The target is the flagellar protein FliT from Janthinobacterium.

Target sequence: MNSNDVLSMYENIAGLTNQMVVAARSEDWESLDALEHQCASAASATQVGTVPALSGSSRMRKLELIKQILANDRAICNITEPWMAQLSRAMPAPRAHR

Starting minibinder sequence: EEEEEEEEEELEEEIIARMLRILRRFLRIARRIEKEQPPSEPVKEYLRRFRALLKAHMTISGISLESPERREIFKKLFKEFEEEIEELEEEEE

Predicted structure:
Amino acid sequence: MNSNDVLSMYENIAGLTNQMVVAARSEDWESLDALEHQCASAASATQVGTVPALSGSSRMRKLELIKQILANDRAICNITEPWMAQLSRAMPAPRAHR
Amino acid sequence: EEEEEEEEEELEEEIIARMLRILRRFLRIARRIEKEQPPSEPVKEYLRRFRALLKAHMTISGISLESPERREIFKKLFKEFEEEIEELEEEEE
């Protein structure tokens, strides 16, 4: 995998995470699951442990893409937090165990 | 170049901290569900949605990590998450 392949991978993943945010906001859980699988598949080359180090402008580009991806992750976290709160209210609290 | 390395390190630390916070919250919830057996239908629906959301977080976080050491931490956390989900799904059968 060369430097251009790495950048293309991050570009693709950034686009996928944009779509994941849309799917999560639309409560389209089937699409979200499919997008996660595509994202994991696209990233599988980085998990082989032979990803070339980037330098110069390529490294800066990668950092910009990672920041975009993290912004999408933050949007997904904001959707997750209400679900965790709802679950906590729906479950028996320690008091409810009585 | 040294500034870039510091910025990248701070970014990866933030990723790990966020993943740990979310995973700890999930594990607390999973253990509460185990006490409730069997889970109610609203809880089961929440688990399906949370599974999808949490998988997305773990995948995105793992992709964003460059450090091999940090990638290993992510792999262990992801495996723990999948094991907890499998245990909860087995109870549905």

All structures and binding effects described here are model predictions, and experiments might show something different.

The first step makes two replacements in the starting binder, R18L and E66D. R18, in helix 1, forms a salt bridge with target D73, touches C77 and lies near the like-charged R74. The loop residue E66 pairs with target K62. Predicted affinity decreases, and the variant cannot be placed reliably on the target. Leucine cannot pair with D73 and aspartate has a shorter reach, so either change could be responsible.

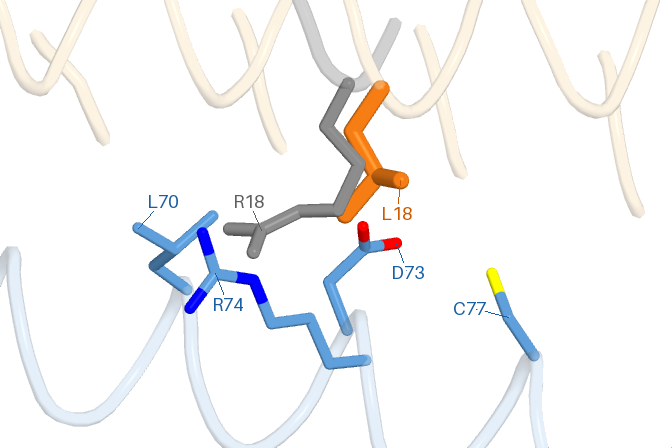
R18L near target L70, D73, R74 and C77, with the old side chain in gray, the new one in orange and target residues in blue. Each close-up shows one of several predicted models, with close polar atoms joined by dashes; some don't hold up in repeat predictions, and the text doesn't count them.

The next step combines L11A and F50D. In the incumbent, still the starting design, L11 of helix 1 rests against target K67 and L70, and F50 of helix 2 against T80 and M84. The result is a large predicted loss, with no dependable bound structure. Alanine removes nonpolar bulk and aspartate brings charge to a largely nonpolar patch, and both may be costly.

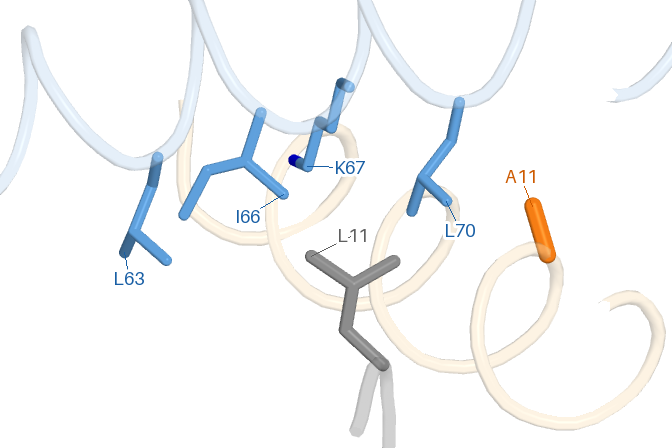
L11A, overlaid on the incumbent's pose, with target L63, I66, K67 and L70.

L11W alone enlarges the same binder side chain beside target K67 and L70. Predicted affinity is essentially unchanged, and the incumbent stays. Tryptophan keeps both neighbors and reaches L63 and I66, while contacts elsewhere are both gained and lost. The site appears to accept extra bulk without rewarding it.

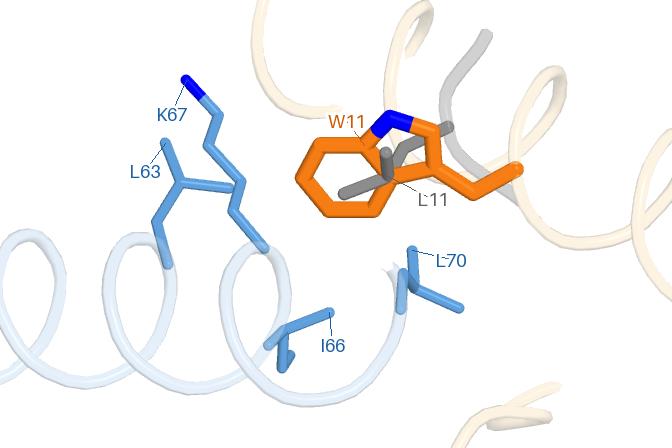
L11W with target L63, I66, K67 and L70.

E4K and R32Y alter opposite ends of helix 1. E4 touches target M60, while R32 hydrogen-bonds to the backbone of S88 and lies against M91. The variant is predicted to bind more weakly, and its placement is uncertain. Lysine may be repelled by nearby target R59, or tyrosine may fail to reproduce the arginine's hydrogen bond.

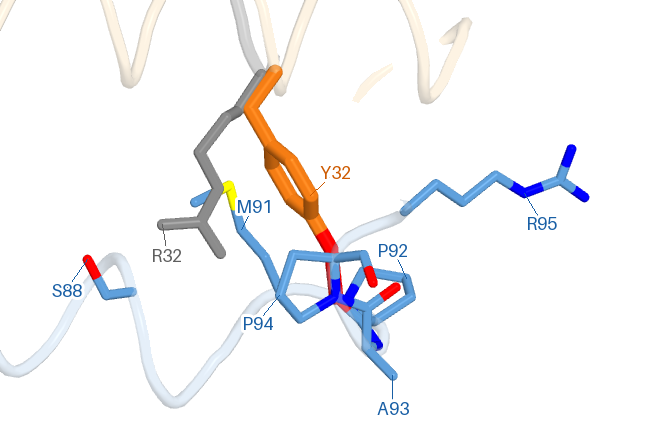
R32Y beside the target stretch that includes S88, M91, P92 and P94.

Another step pairs A52D with R71K. A52, in helix 2, sits against target L32, and R71, in helix 3, only grazes Y10, T46 and V51. Predicted affinity is lower, and no clear binding arrangement emerges. A carboxylate next to leucine is a plausible cause, although the milder R71K cannot be excluded.

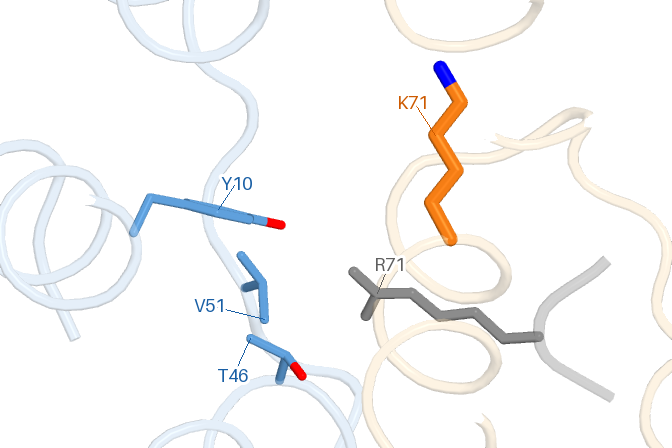
R71K, overlaid on the incumbent's pose, with target Y10, T46 and V51.

E7W and I15L both fall in helix 1, where E7 forms a salt bridge with target K67 and I15 touches L70. Predicted affinity holds about level, so neither is adopted. W7 lies against L63 and K67, and L15 still meets L70. The new nonpolar contact may compensate for the lost ion pair.

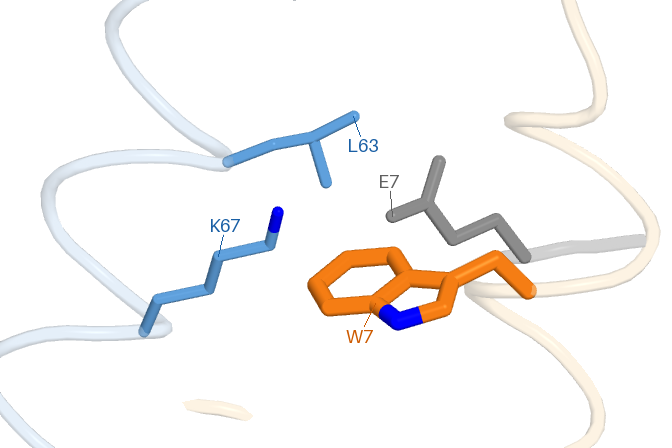
E7W with target L63 and K67.

R25Y is then tested with R71N. R25, in helix 1, leans on target M84, while R71 has only its marginal contacts with Y10, T46 and V51. There is a predicted loss, and the modelled complex is unreliable. A rigid ring may fit beside M84 less well than a flexible chain, but the change at position 71 could matter equally.

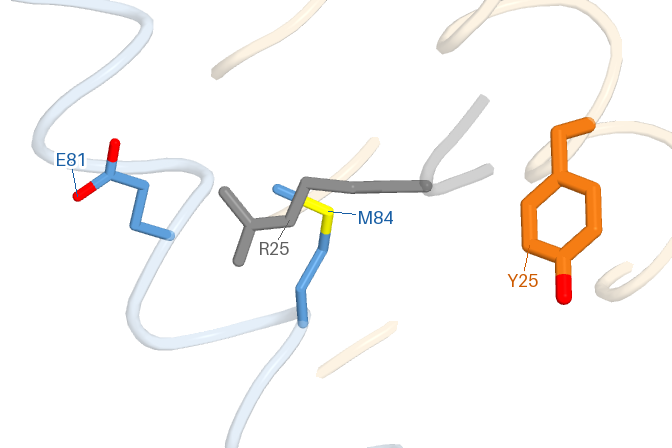
R25Y, overlaid on the incumbent's pose, with target E81 and M84.

E66H changes only the loop glutamate that contacts target K62 and forms a salt bridge with it. Predicted affinity decreases, with the binder's position left in doubt. Histidine is mostly uncharged at neutral pH, so loss of the ion pair is a likely explanation.

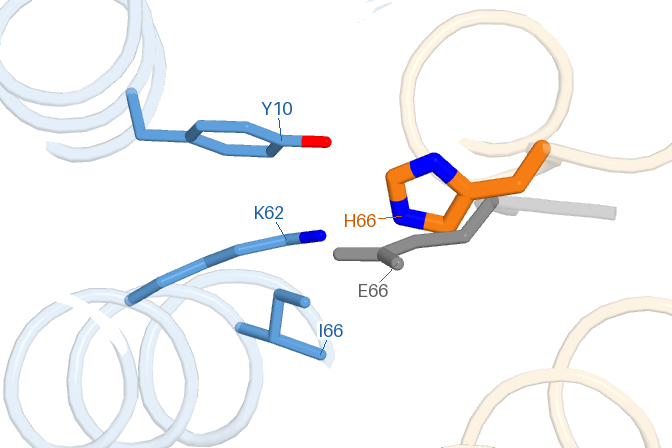
E66H with target Y10, K62 and I66.

Y46I and A56Y both lie in helix 2. Y46 covers target W83, M84 and L87, whereas A56 only brushes M20, L32, E36 and I76. The variant is predicted to bind far more weakly and has no trustworthy docked structure. Isoleucine gives up a broad aromatic face, and tyrosine may crowd a space that suits alanine. Their effects cannot be separated.

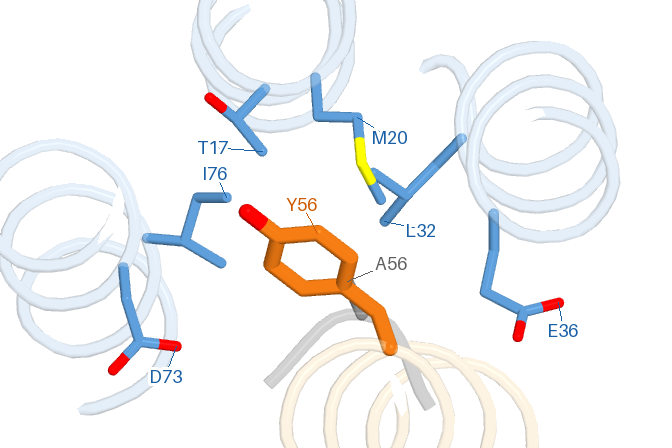
A56Y among target T17, M20, L32, E36, D73 and I76.

H57V replaces a helix 2 histidine that hydrogen-bonds to target D73 and touches C77. Predicted affinity is lower, and the pose is uncertain. Valine cannot make the hydrogen bond and may be too short to offer nonpolar contact in exchange. It also favors helices relatively poorly.

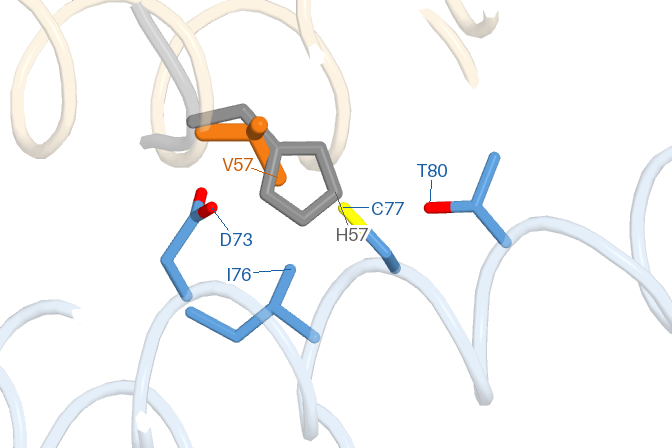
H57V with target D73, I76, C77 and T80.

R49K substitutes one long cationic side chain for another in helix 2, where R49 lies against target W29 and W83. Predicted affinity hardly moves, and the incumbent is retained. Lysine touches both tryptophans, suggesting that either basic residue can serve beside these rings.

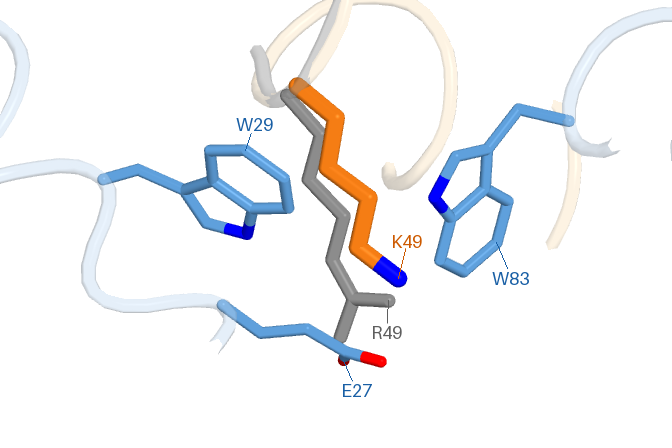
R49K with target E27, W29 and W83.

The following step joins I15V, at the contact with target L70, to H57L, at the histidine that meets D73 and C77. Predicted affinity increases, and this variant becomes the incumbent. V15 keeps L70, while L57 contacts D73, I76 and C77. Binder S61 now hydrogen-bonds to D73 and A56 settles against L32, although binder I63 loses its backbone hydrogen bond to Y10. Leucine reaches further than valine and suits a helix better, which may explain the contrast with H57V, but a contribution from I15V remains possible.

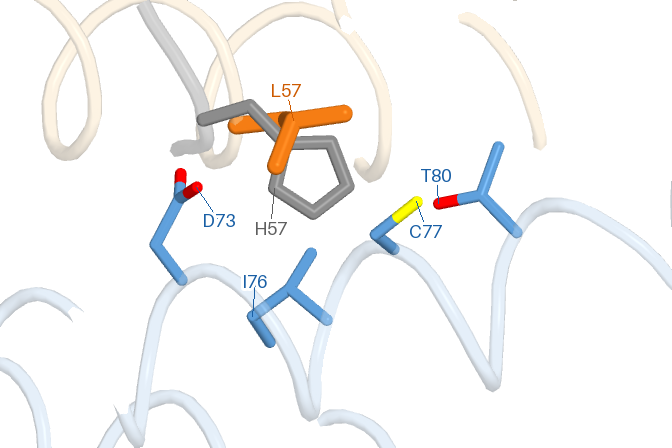
H57L with target D73, I76, C77 and T80.

L53Q alters a helix 2 leucine that, in the new incumbent, nestles against target W29, I79 and W83. The outcome is a predicted loss, and leucine stays. Glutamine keeps W29 and hydrogen-bonds to T80 but gives up I79 and W83, while binder I29 and R32 lose contact with M91. The hydrogen bond apparently does not repay placing a polar amide in this hydrophobic pocket.

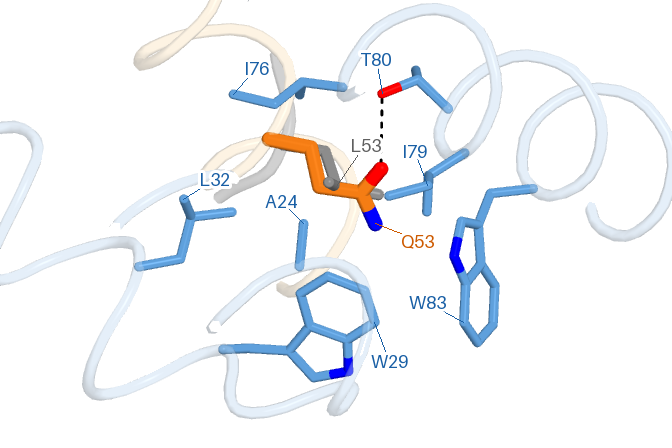
L53Q among target residues including W29, I79, T80 and W83.

R49N returns to the binder arginine beside target W29 and W83. Predicted affinity decreases sharply, and the bound geometry becomes unreliable. Since lysine was tolerated in the earlier background, these rings probably call for side-chain length, positive charge or both, and asparagine supplies neither.

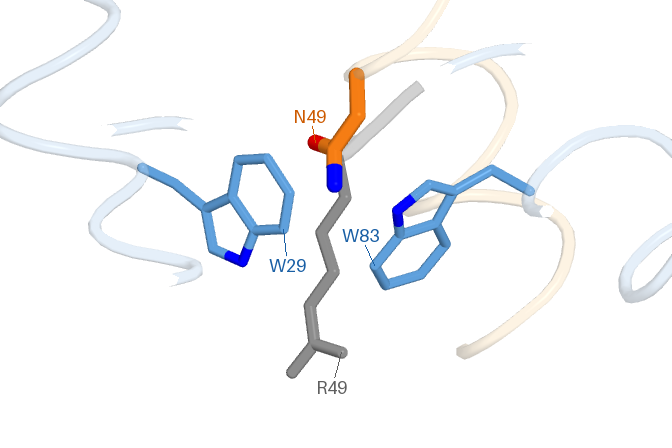
R49N, overlaid on the incumbent's pose, with target W29 and W83.

E4F and S64I are introduced together. In the incumbent, E4 forms a salt bridge with target R59 and touches M60 and L63, while S64, in helix 2, touches L70. The variant is predicted to bind more tightly, and both replacements are carried forward. F4 lies against R59, M60 and L63, and I64 meets I69, L70 and D73. Binder E66 also gains a hydrogen bond to target Y10. Better coverage of nonpolar target surface probably helps, though neither replacement can be credited alone.

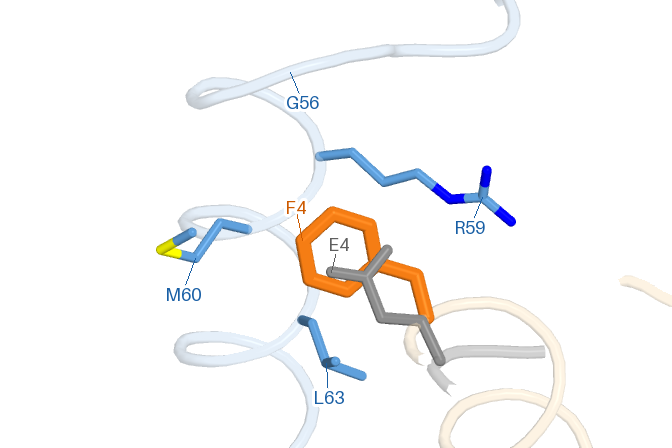
E4F with target G56, R59, M60 and L63.

E5I is next combined with E66D. E5, in helix 1, makes only glancing contact with target R59, whereas E66 now engages both Y10 and K62. Predicted affinity is lower, and the incumbent stands. I5 remains peripheral, and D66 keeps the K62 salt bridge but loses the Y10 hydrogen bond. Glutamate's extra reach may therefore matter, consistent with the first step, although E66D is not isolated in either case.

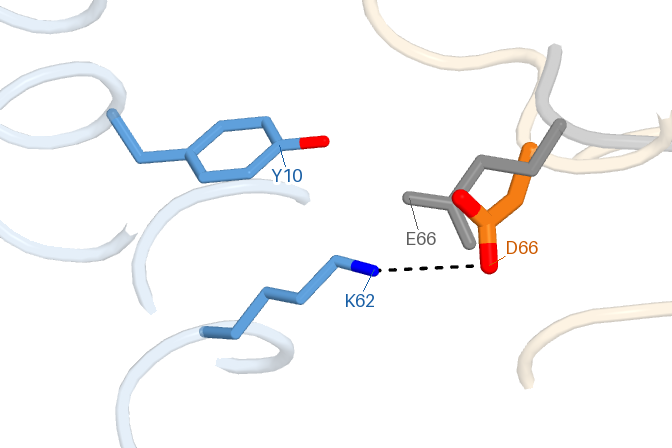
E66D with target Y10 and K62.

L11I revisits the helix 1 leucine, which in the incumbent touches target L70. The replacement brings a predicted gain and is kept. Isoleucine contacts I66 as well as L70, while binder E14 loses its contact with L70. The branched shape may fit this surface more closely. Tryptophan also reached I66 without benefit, albeit in an earlier background, so that contact does not fully explain the result.

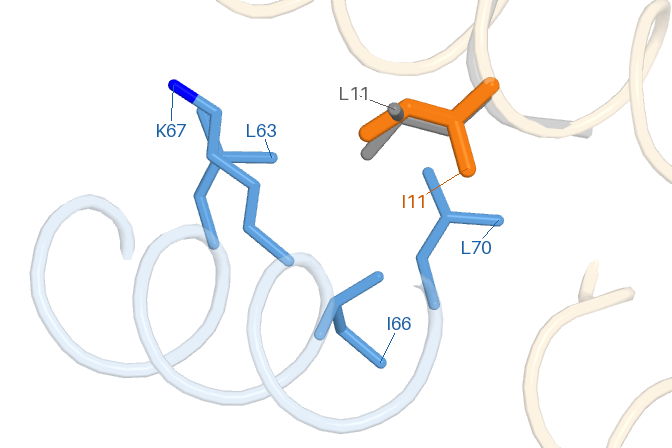
L11I with target L63, I66, K67 and L70.

The best design carries E4F, L11I, I15V, H57L and S64I. Its predicted affinity is far higher than that of the starting binder, and its interface is modelled with confidence.

Final sequence: EEEFEEEEEEIEEEVIARMLRILRRFLRIARRIEKEQPPSEPVKEYLRRFRALLKALMTISGIILESPERREIFKKLFKEFEEEIEELEEEEE

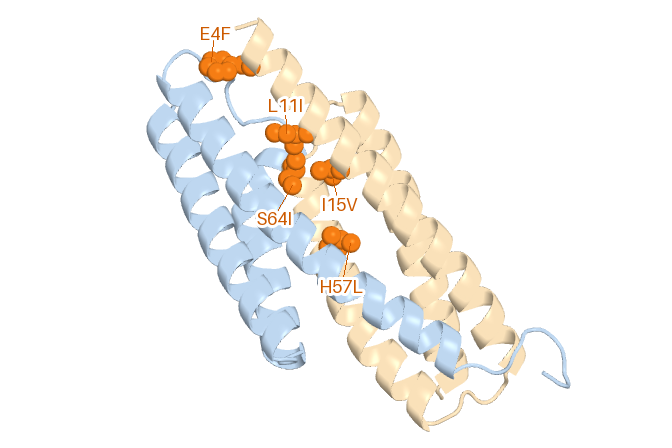
The final complex, with the target in pale blue, the binder in pale orange and side chains that differ from the start as orange spheres.

The predictions favor a binder that covers FliT's nonpolar helical surfaces with well-fitted hydrophobic side chains. These include isoleucine at binder position 11 against target I66 and L70, and leucine at 53 among W29, I79 and W83. Leucine at 57 near I76 and C77, phenylalanine at 4 near M60 and isoleucine at 64 near I69 and L70 are also favored, though each arrived with a second replacement. Position 49 needs a long basic residue beside W29 and W83, and position 66 is best left as glutamate facing K62 and Y10. Evidence from paired replacements also supports keeping aromatic Y46 and F50 along the target stretch from T80 to L87, small residues at 52 and 56, and R18 opposite D73.

The predictions disfavor glutamine at 53, asparagine at 49, valine at 57 and histidine at 66, and, less certainly, acidic side chains at 50 and 52. Bulk alone is not enough, since tryptophan at 11, or at 7 alongside I15L, brings no predicted gain.